# Charge and Contact on a Mixed Surface: A Nanobody Against a YhcH/YjgK/YiaL Family Protein

The surface covered by this binder is a patch of strands and loops where arginines and a lysine lie close to acidic, small polar and hydrophobic side chains. It belongs to a YhcH/YjgK/YiaL family protein from unclassified Bdellovibrionales; the sequence shown may be one domain of it. The binder is a nanobody, numbered here sequentially along its chain.

Target sequence: MIYDLQKNWSVYFDSPLWKEIGRFVSSLSADVEEGEHEIGRSGVIGRVSSNQTRSRSGAKPEAHNQFIDIQIVLTGEEIILCQPREFCRTSDPYVSERDVEFFYPDAGIPGVELRLVPGAFAIFYPQDAHTPLLMPRNQAELVKKIVIKVPVGAAI

Starting binder sequence: QVQLVESGGGLVQAGGSLRLSCAASGFTVSSNDMHWYRQAPGKEREWVAAIYSNDDDTHYADSVKGRFTISRDNAKNTVYLQMNSLKPEDTAVYYCNVNIYGGRGLLIQYWGQGTQVTVSS

This is the structural model for those sequences.
């Protein structure tokens, strides 16, 4: 799991693929069109959408096997909880068609709370269980965000 | 195939009541967070209410708290919005919404066609 400011992208990433993603990220603005965006010629896809934040109560952690998540807020804010996947108990078995597994929420599992704001980024690897779209201020608010999916096998 | 079909809209006098329905297919309403939104003429779409998948916890916009109630019937795979003490300001097209993971683990937003609610003074 990585959480940092977008201006620090090159601290983590040096390969041609990740540099191409970094250039795309630096070009994003709050008025980017919603829907799917193909990033360069790499086959990496990002989806821009607006979502209402939800309460933490009962929100299920999720994890992915085939893709690495890059999550970036364009307007608004969200909380994302992140816990080691190994510590989580599966509630919904992995479905390869959707590349997702869900886990029981458990506040007793150690982890981190990430506050995603414009200018920051987070990266979740397959070992990172994460619970996105949580309310920062106990009030449902609209968040515009992009989720970029990087194939695990294409990370060279 | 995910589909959402709203119904139950109509013309009602201020102070009246309506019950909206959102019939869902292609997914299970009990396993997903369900939302109602509305859009008045010349305004942006605004969030109204949610019912969460895991504990039937509900949350409302301040403008409708105490007047509107979201609920679901899992046997009918249907979500409801009970609207009481309606005001002219509640006049809008009401939309049902769900967000579901599609391919590549991307969350996809689905909307119904909407149902018109008109509150006369």
């Amino acid at each position: 799991m990585i959480y940092d400011l977008q201006k620090n992208w090159s601290v983590y990433f040096d390969s041609p693929l990740w540099k191409e993603i970094g250039r795309f990220v630096s070009s994003l603005s709050a008025d980017v069109e919603e829907g799917e965006h193909e990033i360069g010629r790499s086959g990496v896809i990002g989806r821009v959408s607006s979502n209402q934040t939800r309460s933490r109560s009962g929100a299920k952690p999720e994890a992915h096997n085939q893709f690495i998540d890059i999550q970036i807020v364009l307007t608004g804010e969200e909380i994302i909880l992140c816990q080691p996947r190994e510590f989580c108990r599966t509630s919904d078995p992995y479905v390869s068609e959707r590349d997702v597994e869900f886990f029981y929420p458990d506040a007793g599992i150690p982890g981190v709370e990430l506050r995603l704001v414009p200018g920051a980024f987070a990266i979740f690897y397959p070992q990172d269980a994460h619970t996105p779209l949580l309310m920062p201020r106990n009030q449902a608010e609209l968040v515009k965000k992009i989720v970029i999916k990087v194939p695990v096998g294409a990370a060279i | 195939q995910v589909q959402l079909v709203e119904s139950g809209g109509g013309l009602v006098q201020a102070g009246g009541s309506l019950r909206l329905s959102c019939a869902a297919s292609g997914f299970t309403v009990s396993s997903n967070d369900m939302h109602w939104y509305r859009q008045a003429p010349g305004k942006e779409r605004e969030w109204v209410a949610a019912i969460y998948s895991n504990d039937d916890d509900t949350h409302y916009a301040d403008s409708v708290k105490g007047r509107f109630t979201i609920s679901r019937d899992n046997a009918k795979n249907t979500v409801y919005l009970q609207m009481n003490s309606l005001k002219p300001e509640d006049t809008a097209v009401y939309y049902c919404n769900v967000n579901i993971y599609g391919g590549r683990g991307l969350l996809i937003q689905y909307w119904g066609q909407g149902t018109q609610v008109t509150v006369s003074s």

No assay stands behind this account: the structures and the effects on binding alike were computed by a model.

In the starting design, CDR1 contributed Asp33, which formed a salt bridge with target Arg54. CDR2 lay near target Arg54, Ser57, Gly58 and Met135. CDR3 ran along target Arg47, Glu62, Arg98 and Lys149, and framework residue Trp47 packed on target Gln52 and Ala140. Each candidate below was made from the best design so far and compared with it.

## Gly105Gln/Leu107Met

Both substitutions fell in CDR3. The backbone of Gly105 hydrogen-bonded with the backbone of target Arg98 and also to target Lys149; the backbone of Leu107 hydrogen-bonded to target Arg47.

Carrying Gly105Gln/Leu107Met, the binder was predicted to attach to the target far less firmly, and the starting design was kept. Gln105 packed on target Phe67, Arg98 and Asp99 and reached the backbone of Glu97, but the backbone bonds of Gly105 were gone. Met107 kept only a marginal contact with Arg47. Glutamine's bulk may have disturbed a close backbone pairing, though the pair was not separated.

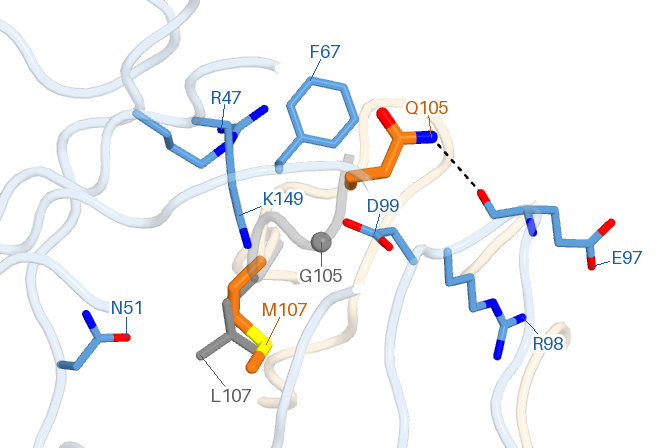
Close-up of Gly105Gln/Leu107Met, with the old side chains gray, the new ones orange and target residues, including Arg47, Arg98 and Lys149, blue. These views use one predicted model apiece and draw its polar contacts as dashes; the description keeps to bonds found in a majority of the models.

## Gly102Tyr/Arg104Met

Also in CDR3, Gly102 made only slight contact with target Glu97 and Arg98, while Arg104 packed on target Ile45 and Phe67.

The short account of the Gly102Tyr/Arg104Met candidate was that it was predicted to bind the target worse. It was set aside. The binder adopted a different pose, in which the backbone of Tyr102 hydrogen-bonded to Arg98 and that of Met104 to Glu62. Met104 packed on His64, Arg98 and Val100. Methionine cannot supply arginine's charge, a possible part of the loss, but tyrosine's share is unknown.

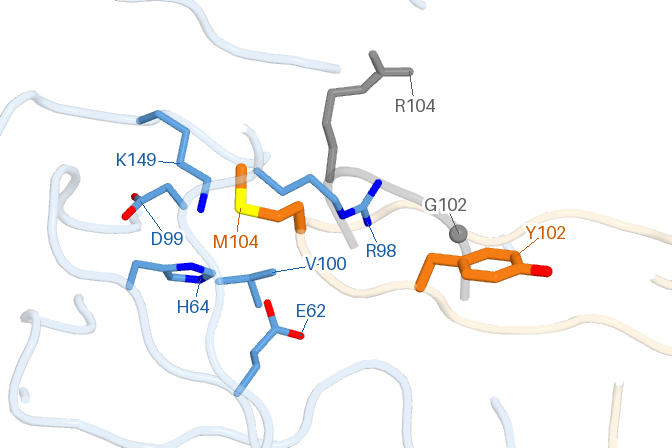
Close-up of Gly102Tyr/Arg104Met, the old binder laid onto the new pose, with target Glu62, His64, Arg98 and Val100 among the residues drawn.

## Gly103Pro

Gly103, near the tip of CDR3, made only a marginal contact with target Glu97.

The entry for the Gly103Pro candidate read: equivalent binder, by prediction. The best design so far stayed as it was. Pro103 touched Glu97 just as lightly. Elsewhere, Asn54 lost its hydrogen bond to the backbone of Gly58, and Ile108 lost its packing on Arg47. The near-neutral result suggests that position 103 carries little of the interface.

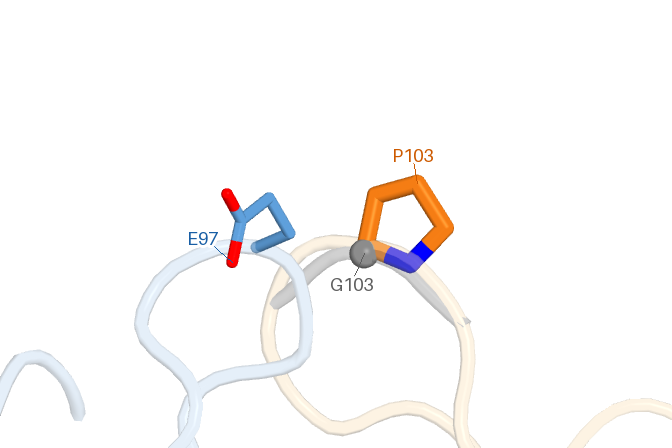
Close-up of Gly103Pro beside target Glu97.

## Ile100Leu/Tyr101Pro

In CDR3, Ile100 barely met target Arg98. Tyr101 was more engaged: it hydrogen-bonded to target Glu62 and packed on Glu62, Val100 and Phe102.

In silico, the affinity of the Ile100Leu/Tyr101Pro candidate improved over the best design so far, and both substitutions were carried forward. Leu100 had no steady target contact. Pro101 gave up the bond to Glu62 but packed on Arg98, Val100 and Phe102. Arg104 gained packing on Lys149 and a backbone hydrogen bond to it, while Gly105 lost its own bond to Lys149. Proline's small nonpolar side chain plausibly suits the hydrophobic pair Val100 and Phe102, although the two changes were never tested apart.

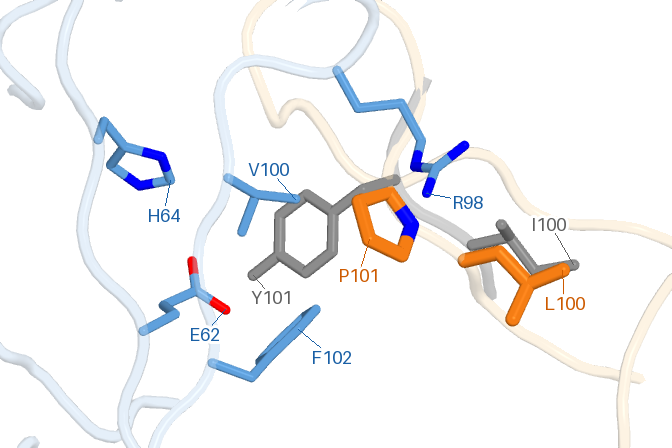
Close-up of Ile100Leu/Tyr101Pro, with target Glu62, Arg98, Val100 and Phe102 among the residues drawn.

## Tyr52Ser/Asn54Asp

These CDR2 residues faced the Arg54 region. Tyr52 packed on target Arg54, Ser55 and Met135; Asn54 packed on target Gly58 and hydrogen-bonded to its backbone.

In this model, Tyr52Ser/Asn54Asp appeared to leave the binder far worse at binding the target, so neither was kept. Ser52 only grazed Ser55, Asp54 only grazed Gly58, and Asp33 lost its salt bridge with Arg54. Serine is probably too small to replace tyrosine's contacts, but the contribution of Asp54 cannot be separated.

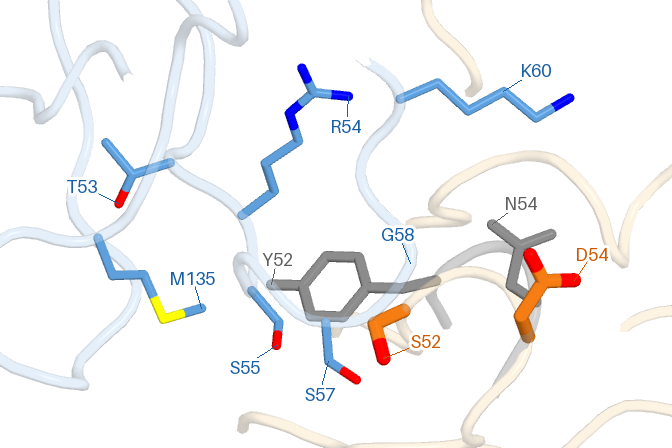
Close-up of Tyr52Ser/Asn54Asp, with target Arg54, Ser55, Gly58 and Met135 among the residues drawn.

## Tyr52Glu

The same CDR2 tyrosine, still packed on target Arg54, Ser55 and Met135, was now replaced alone.

Carrying Tyr52Glu, the binder was predicted to attach to the target more firmly, and Glu52 joined the best design so far. It formed a salt bridge with Arg54, hydrogen-bonded to both the side chain and the backbone of Ser55, and packed on both residues. Contact with Met135 was lost, as was the bond from Asn54 to the backbone of Gly58. A negative charge facing Arg54 is the likely advantage.

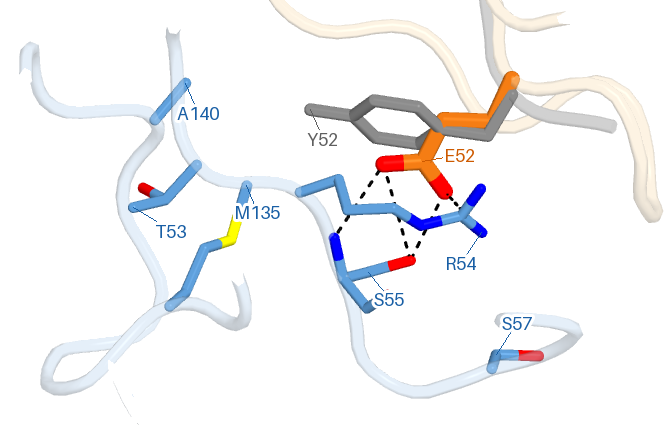
Close-up of Tyr52Glu, with target Arg54, Ser55 and Met135 among the residues drawn.

## Arg104Asn/Ile108Thr

In CDR3, Arg104 hydrogen-bonded to the backbone of target Gly43, packed on Ile45, Phe67 and Lys149, and made a backbone hydrogen bond to Lys149. Ile108 lightly touched target Arg47.

The Arg104Asn/Ile108Thr candidate told a blunt story: it was predicted to bind the target far worse. The best design so far was unchanged. The pose shifted, leaving Asn104 with faint contacts and Thr108 with no steady one. Asp33 lost its salt bridge with Arg54, and Trp47 its packing on Gln52 and Ala140. Asparagine is shorter than arginine and uncharged, which may explain much of this, though Thr108 may also have contributed.

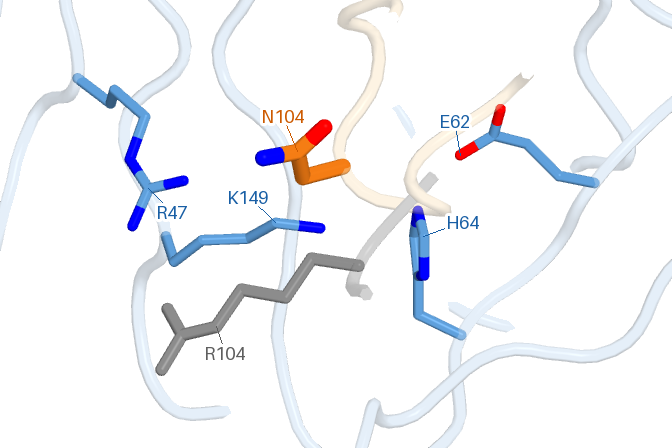
Close-up of Arg104Asn, the old binder laid onto the new pose, with target Arg47, Glu62, His64 and Lys149.

## Gly105Ser/Ile108Leu

Gly105 still paired its backbone with that of target Arg98, and Ile108 still touched Arg47 lightly.

The entry for the Gly105Ser/Ile108Leu candidate read: severely impaired binder, by prediction. It was not adopted. The model settled on no dependable placement for the binder, so the new contacts cannot be read and do not explain the result. Even serine's small side chain may be unwelcome at 105, but Leu108 changed at the same time.

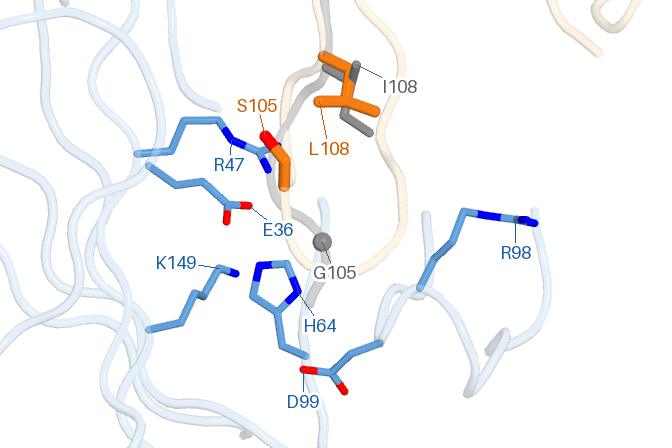
Close-up of Gly105Ser/Ile108Leu, the candidate laid onto the earlier design's pose, with target Arg47, Arg98 and Lys149 among the residues drawn.

## Leu107Tyr/Gln109Asn

Late in CDR3, the backbone of Leu107 hydrogen-bonded to target Arg47, and the side chain of Gln109 hydrogen-bonded to the backbone of target Ser50.

In silico, the affinity of the Leu107Tyr/Gln109Asn candidate improved over the best design so far, and both substitutions were carried forward. Tyr107 kept the backbone bond to Arg47 while adding a hydrogen bond to Glu62 and packing on it. Asn109 bonded to Asn51 instead of Ser50, while Asn99 lost its own bond to Asn51. Leu106 and Ile108 gained contacts with Arg47. Tyrosine's polar hydroxyl offers a plausible reason, but the gain belongs to the pair.

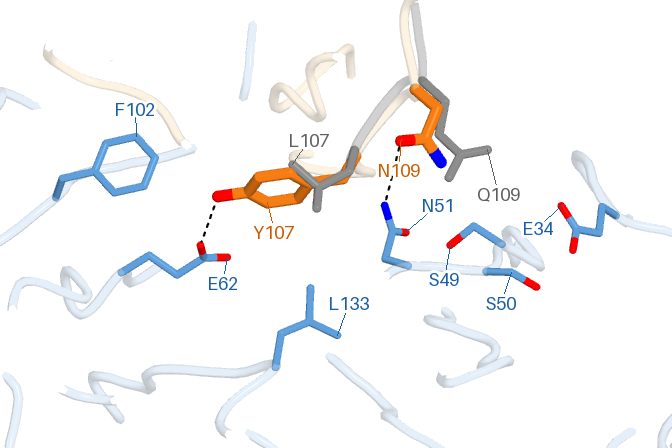
Close-up of Leu107Tyr/Gln109Asn, with target Ser50, Asn51 and Glu62 among the residues drawn.

## Asn99Thr/Asn109Ser

Asn99 now only skimmed target Asn51 and Leu133, whereas Asn109 hydrogen-bonded to Asn51. Both lie in CDR3.

In this model, Asn99Thr/Asn109Ser appeared to leave the binder far worse at binding the target, and both asparagines were retained. No reliable placement emerged, so the contacts offer no explanation. Serine's shorter side chain may fail to replace Asn109, but Thr99 could equally be involved.

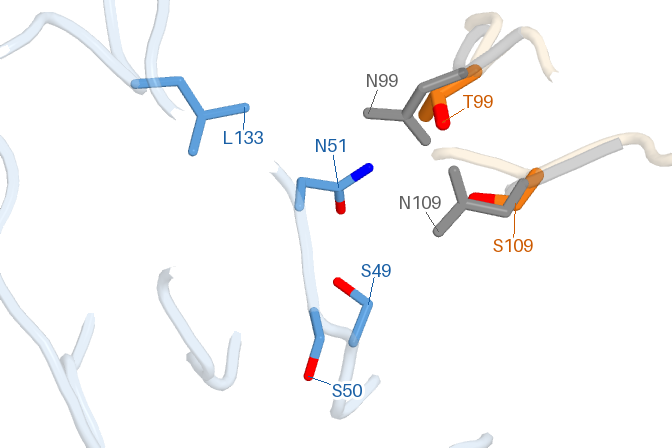
Close-up of Asn99Thr/Asn109Ser, the candidate laid onto the earlier design's pose, with target Ser50, Asn51 and Leu133 among the residues drawn.

## Arg104Leu/Gly105Leu

Arg104 bonded to the backbone of target Gly43, packed on Ile45 and Phe67, and made a backbone bond to Lys149. Its neighbor Gly105 held the backbone of Arg98.

Carrying Arg104Leu/Gly105Leu, the binder was predicted to attach to the target far less firmly; the best design so far stood. The computed placement was too uncertain to interpret. Leucine removes a charge at 104 and adds bulk at 105, and either could be harmful.

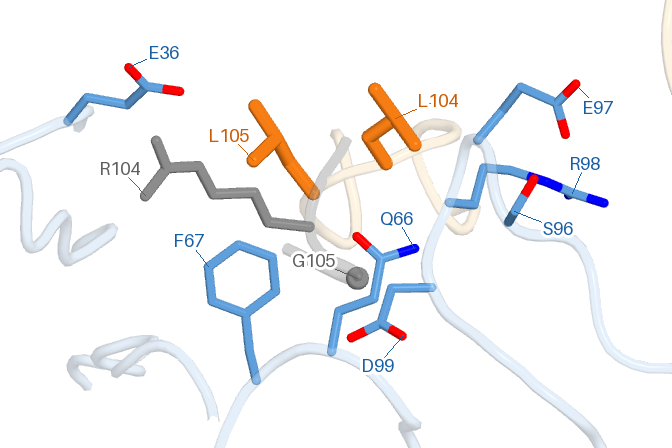
Close-up of Arg104Leu/Gly105Leu, the candidate laid onto the earlier design's pose, with target Phe67, Glu97 and Arg98 among the residues drawn.

## Asp33Lys/Gly105Leu

Asp33 in CDR1 packed on target Arg54 and formed a salt bridge with it. Gly105 in CDR3 again paired with the backbone of Arg98.

The Asp33Lys/Gly105Leu candidate fared badly: it was predicted to bind the target far worse, and was dropped. Its placement was again unreliable. Lysine would set positive charge against Arg54, a likely source of repulsion, but Leu105 prevents a clean assignment.

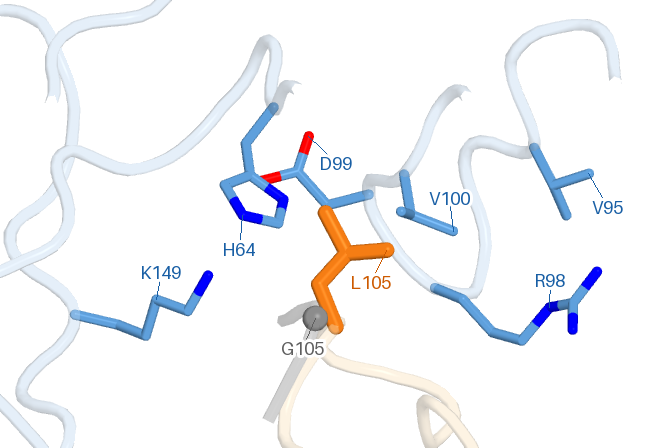
Close-up of Gly105Leu from the Asp33Lys/Gly105Leu candidate, laid onto the earlier design's pose, with target Arg98, Val100 and Lys149 among the residues drawn.

## Asn109Leu

The CDR3 residue Asn109, hydrogen-bonded to target Asn51, was changed alone.

The entry for the Asn109Leu candidate read: severely impaired binder, by prediction. Asn109 stayed. In a shifted pose, Leu109 packed on Asn51 and Gln52. Asp33 gave up its salt bridge with Arg54 for hydrogen bonds to Ser55, Glu52 lost its packing on Arg54, and Trp47 lost its packing on Gln52. Leucine cannot hydrogen-bond through its side chain, a likely handicap beside polar Asn51.

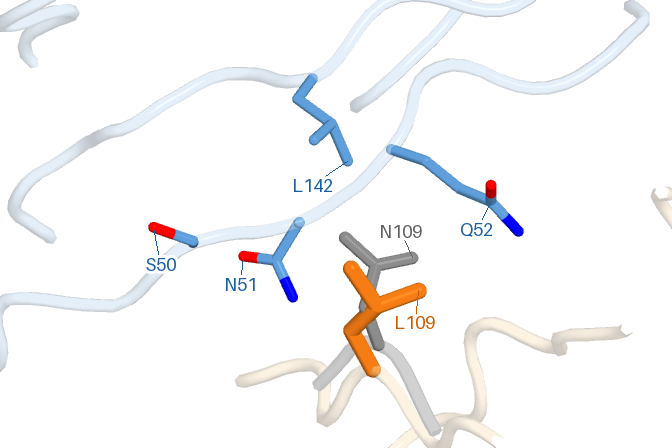
Close-up of Asn109Leu, the old binder laid onto the new pose, with target Ser50, Asn51 and Gln52 among the residues drawn.

## Glu52Ile/Ile108Leu

Glu52 in CDR2 held target Arg54 through a salt bridge and packing, and Ser55 through hydrogen bonds and packing. Ile108 in CDR3 packed on target Arg47.

In silico, the affinity of the Glu52Ile/Ile108Leu candidate declined far below that of the best design so far, which was kept. Ile52 packed on Gly58 instead, and Asp33 lost its packing on Arg54. Leu108 still packed on Arg47. The loss of negative charge at 52 is the more visible change and a likely cause, though Leu108 is not cleared.

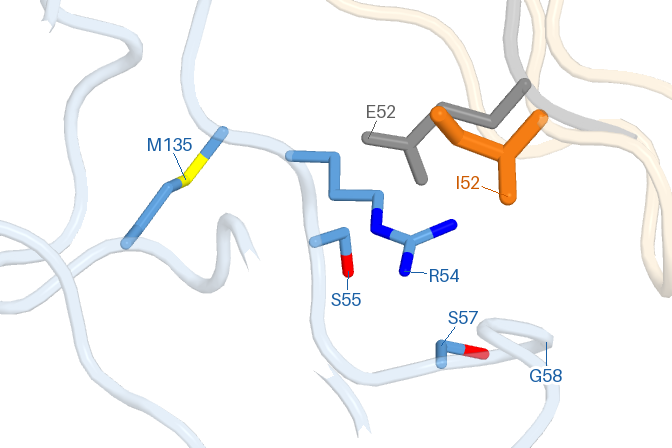
Close-up of Glu52Ile from the Glu52Ile/Ile108Leu candidate, with target Arg54, Ser55 and Gly58 among the residues drawn.

## Asp33Glu

Asp33 was changed alone, while it packed on target Arg54 and formed a salt bridge with it.

In this model, Asp33Glu appeared to leave the binder far worse at binding the target, and Asp33 was retained. The placement was not dependable, so the contacts do not show why. Because the charge was preserved, glutamate's greater length is a reasonable suspect.

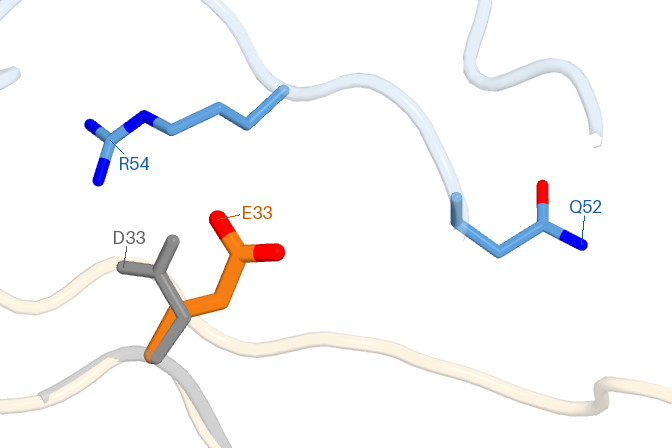
Close-up of Asp33Glu, the candidate laid onto the earlier design's pose, with target Gln52 and Arg54.

## The best design overall

The best design overall was the one carrying Ile100Leu/Tyr101Pro, Tyr52Glu and Leu107Tyr/Gln109Asn. It was predicted to bind far better than the starting design, with a confidently modelled interface.

Final binder sequence: QVQLVESGGGLVQAGGSLRLSCAASGFTVSSNDMHWYRQAPGKEREWVAAIESNDDDTHYADSVKGRFTISRDNAKNTVYLQMNSLKPEDTAVYYCNVNLPGGRGLYINYWGQGTQVTVSS

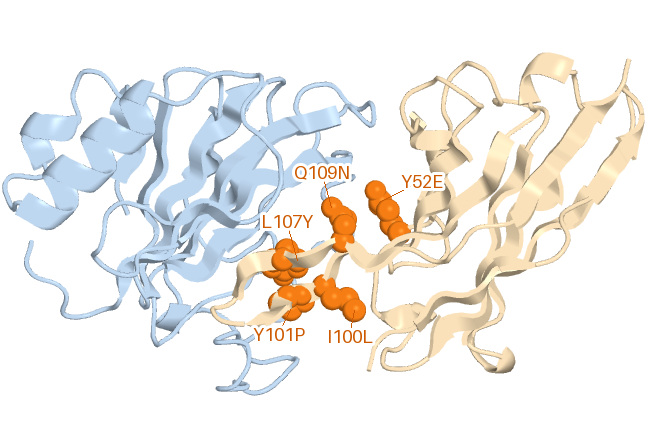
The whole final complex, with the target pale blue, the binder pale orange and the side chains that differ from the start shown as orange spheres.

## What this target wants from a binder

The predictions favor acidic side chains facing target Arg54. Aspartate suited position 33, where even glutamate, tested alone, was costly. At 52, glutamate improved on tyrosine; serine and isoleucine fared badly, each alongside another change.

Along CDR3, they favor arginine at 104, near Gly43, Ile45, Phe67 and Lys149, and glycine at 105, against the backbone of Arg98. Every replacement tried at either position lowered predicted binding, but always in company, so these lessons are strong suspicions rather than isolated effects.

Asparagine at 109 appears well matched to Asn51. Leucine failed there alone, and serine failed alongside Thr99. Tyrosine at 107 can engage Glu62 and proline at 101 can pack on Val100 and Phe102, but each arrived with a partner that may share the credit. Position 103 seems permissive, at least toward proline.

The choices to avoid are positive charge facing Arg54, loss of the arginine at 104, side chains at 105, and a nonpolar residue beside Asn51. Trp47, His59 and Leu106 also make contacts in the final model, but they were never varied, so their importance remains open.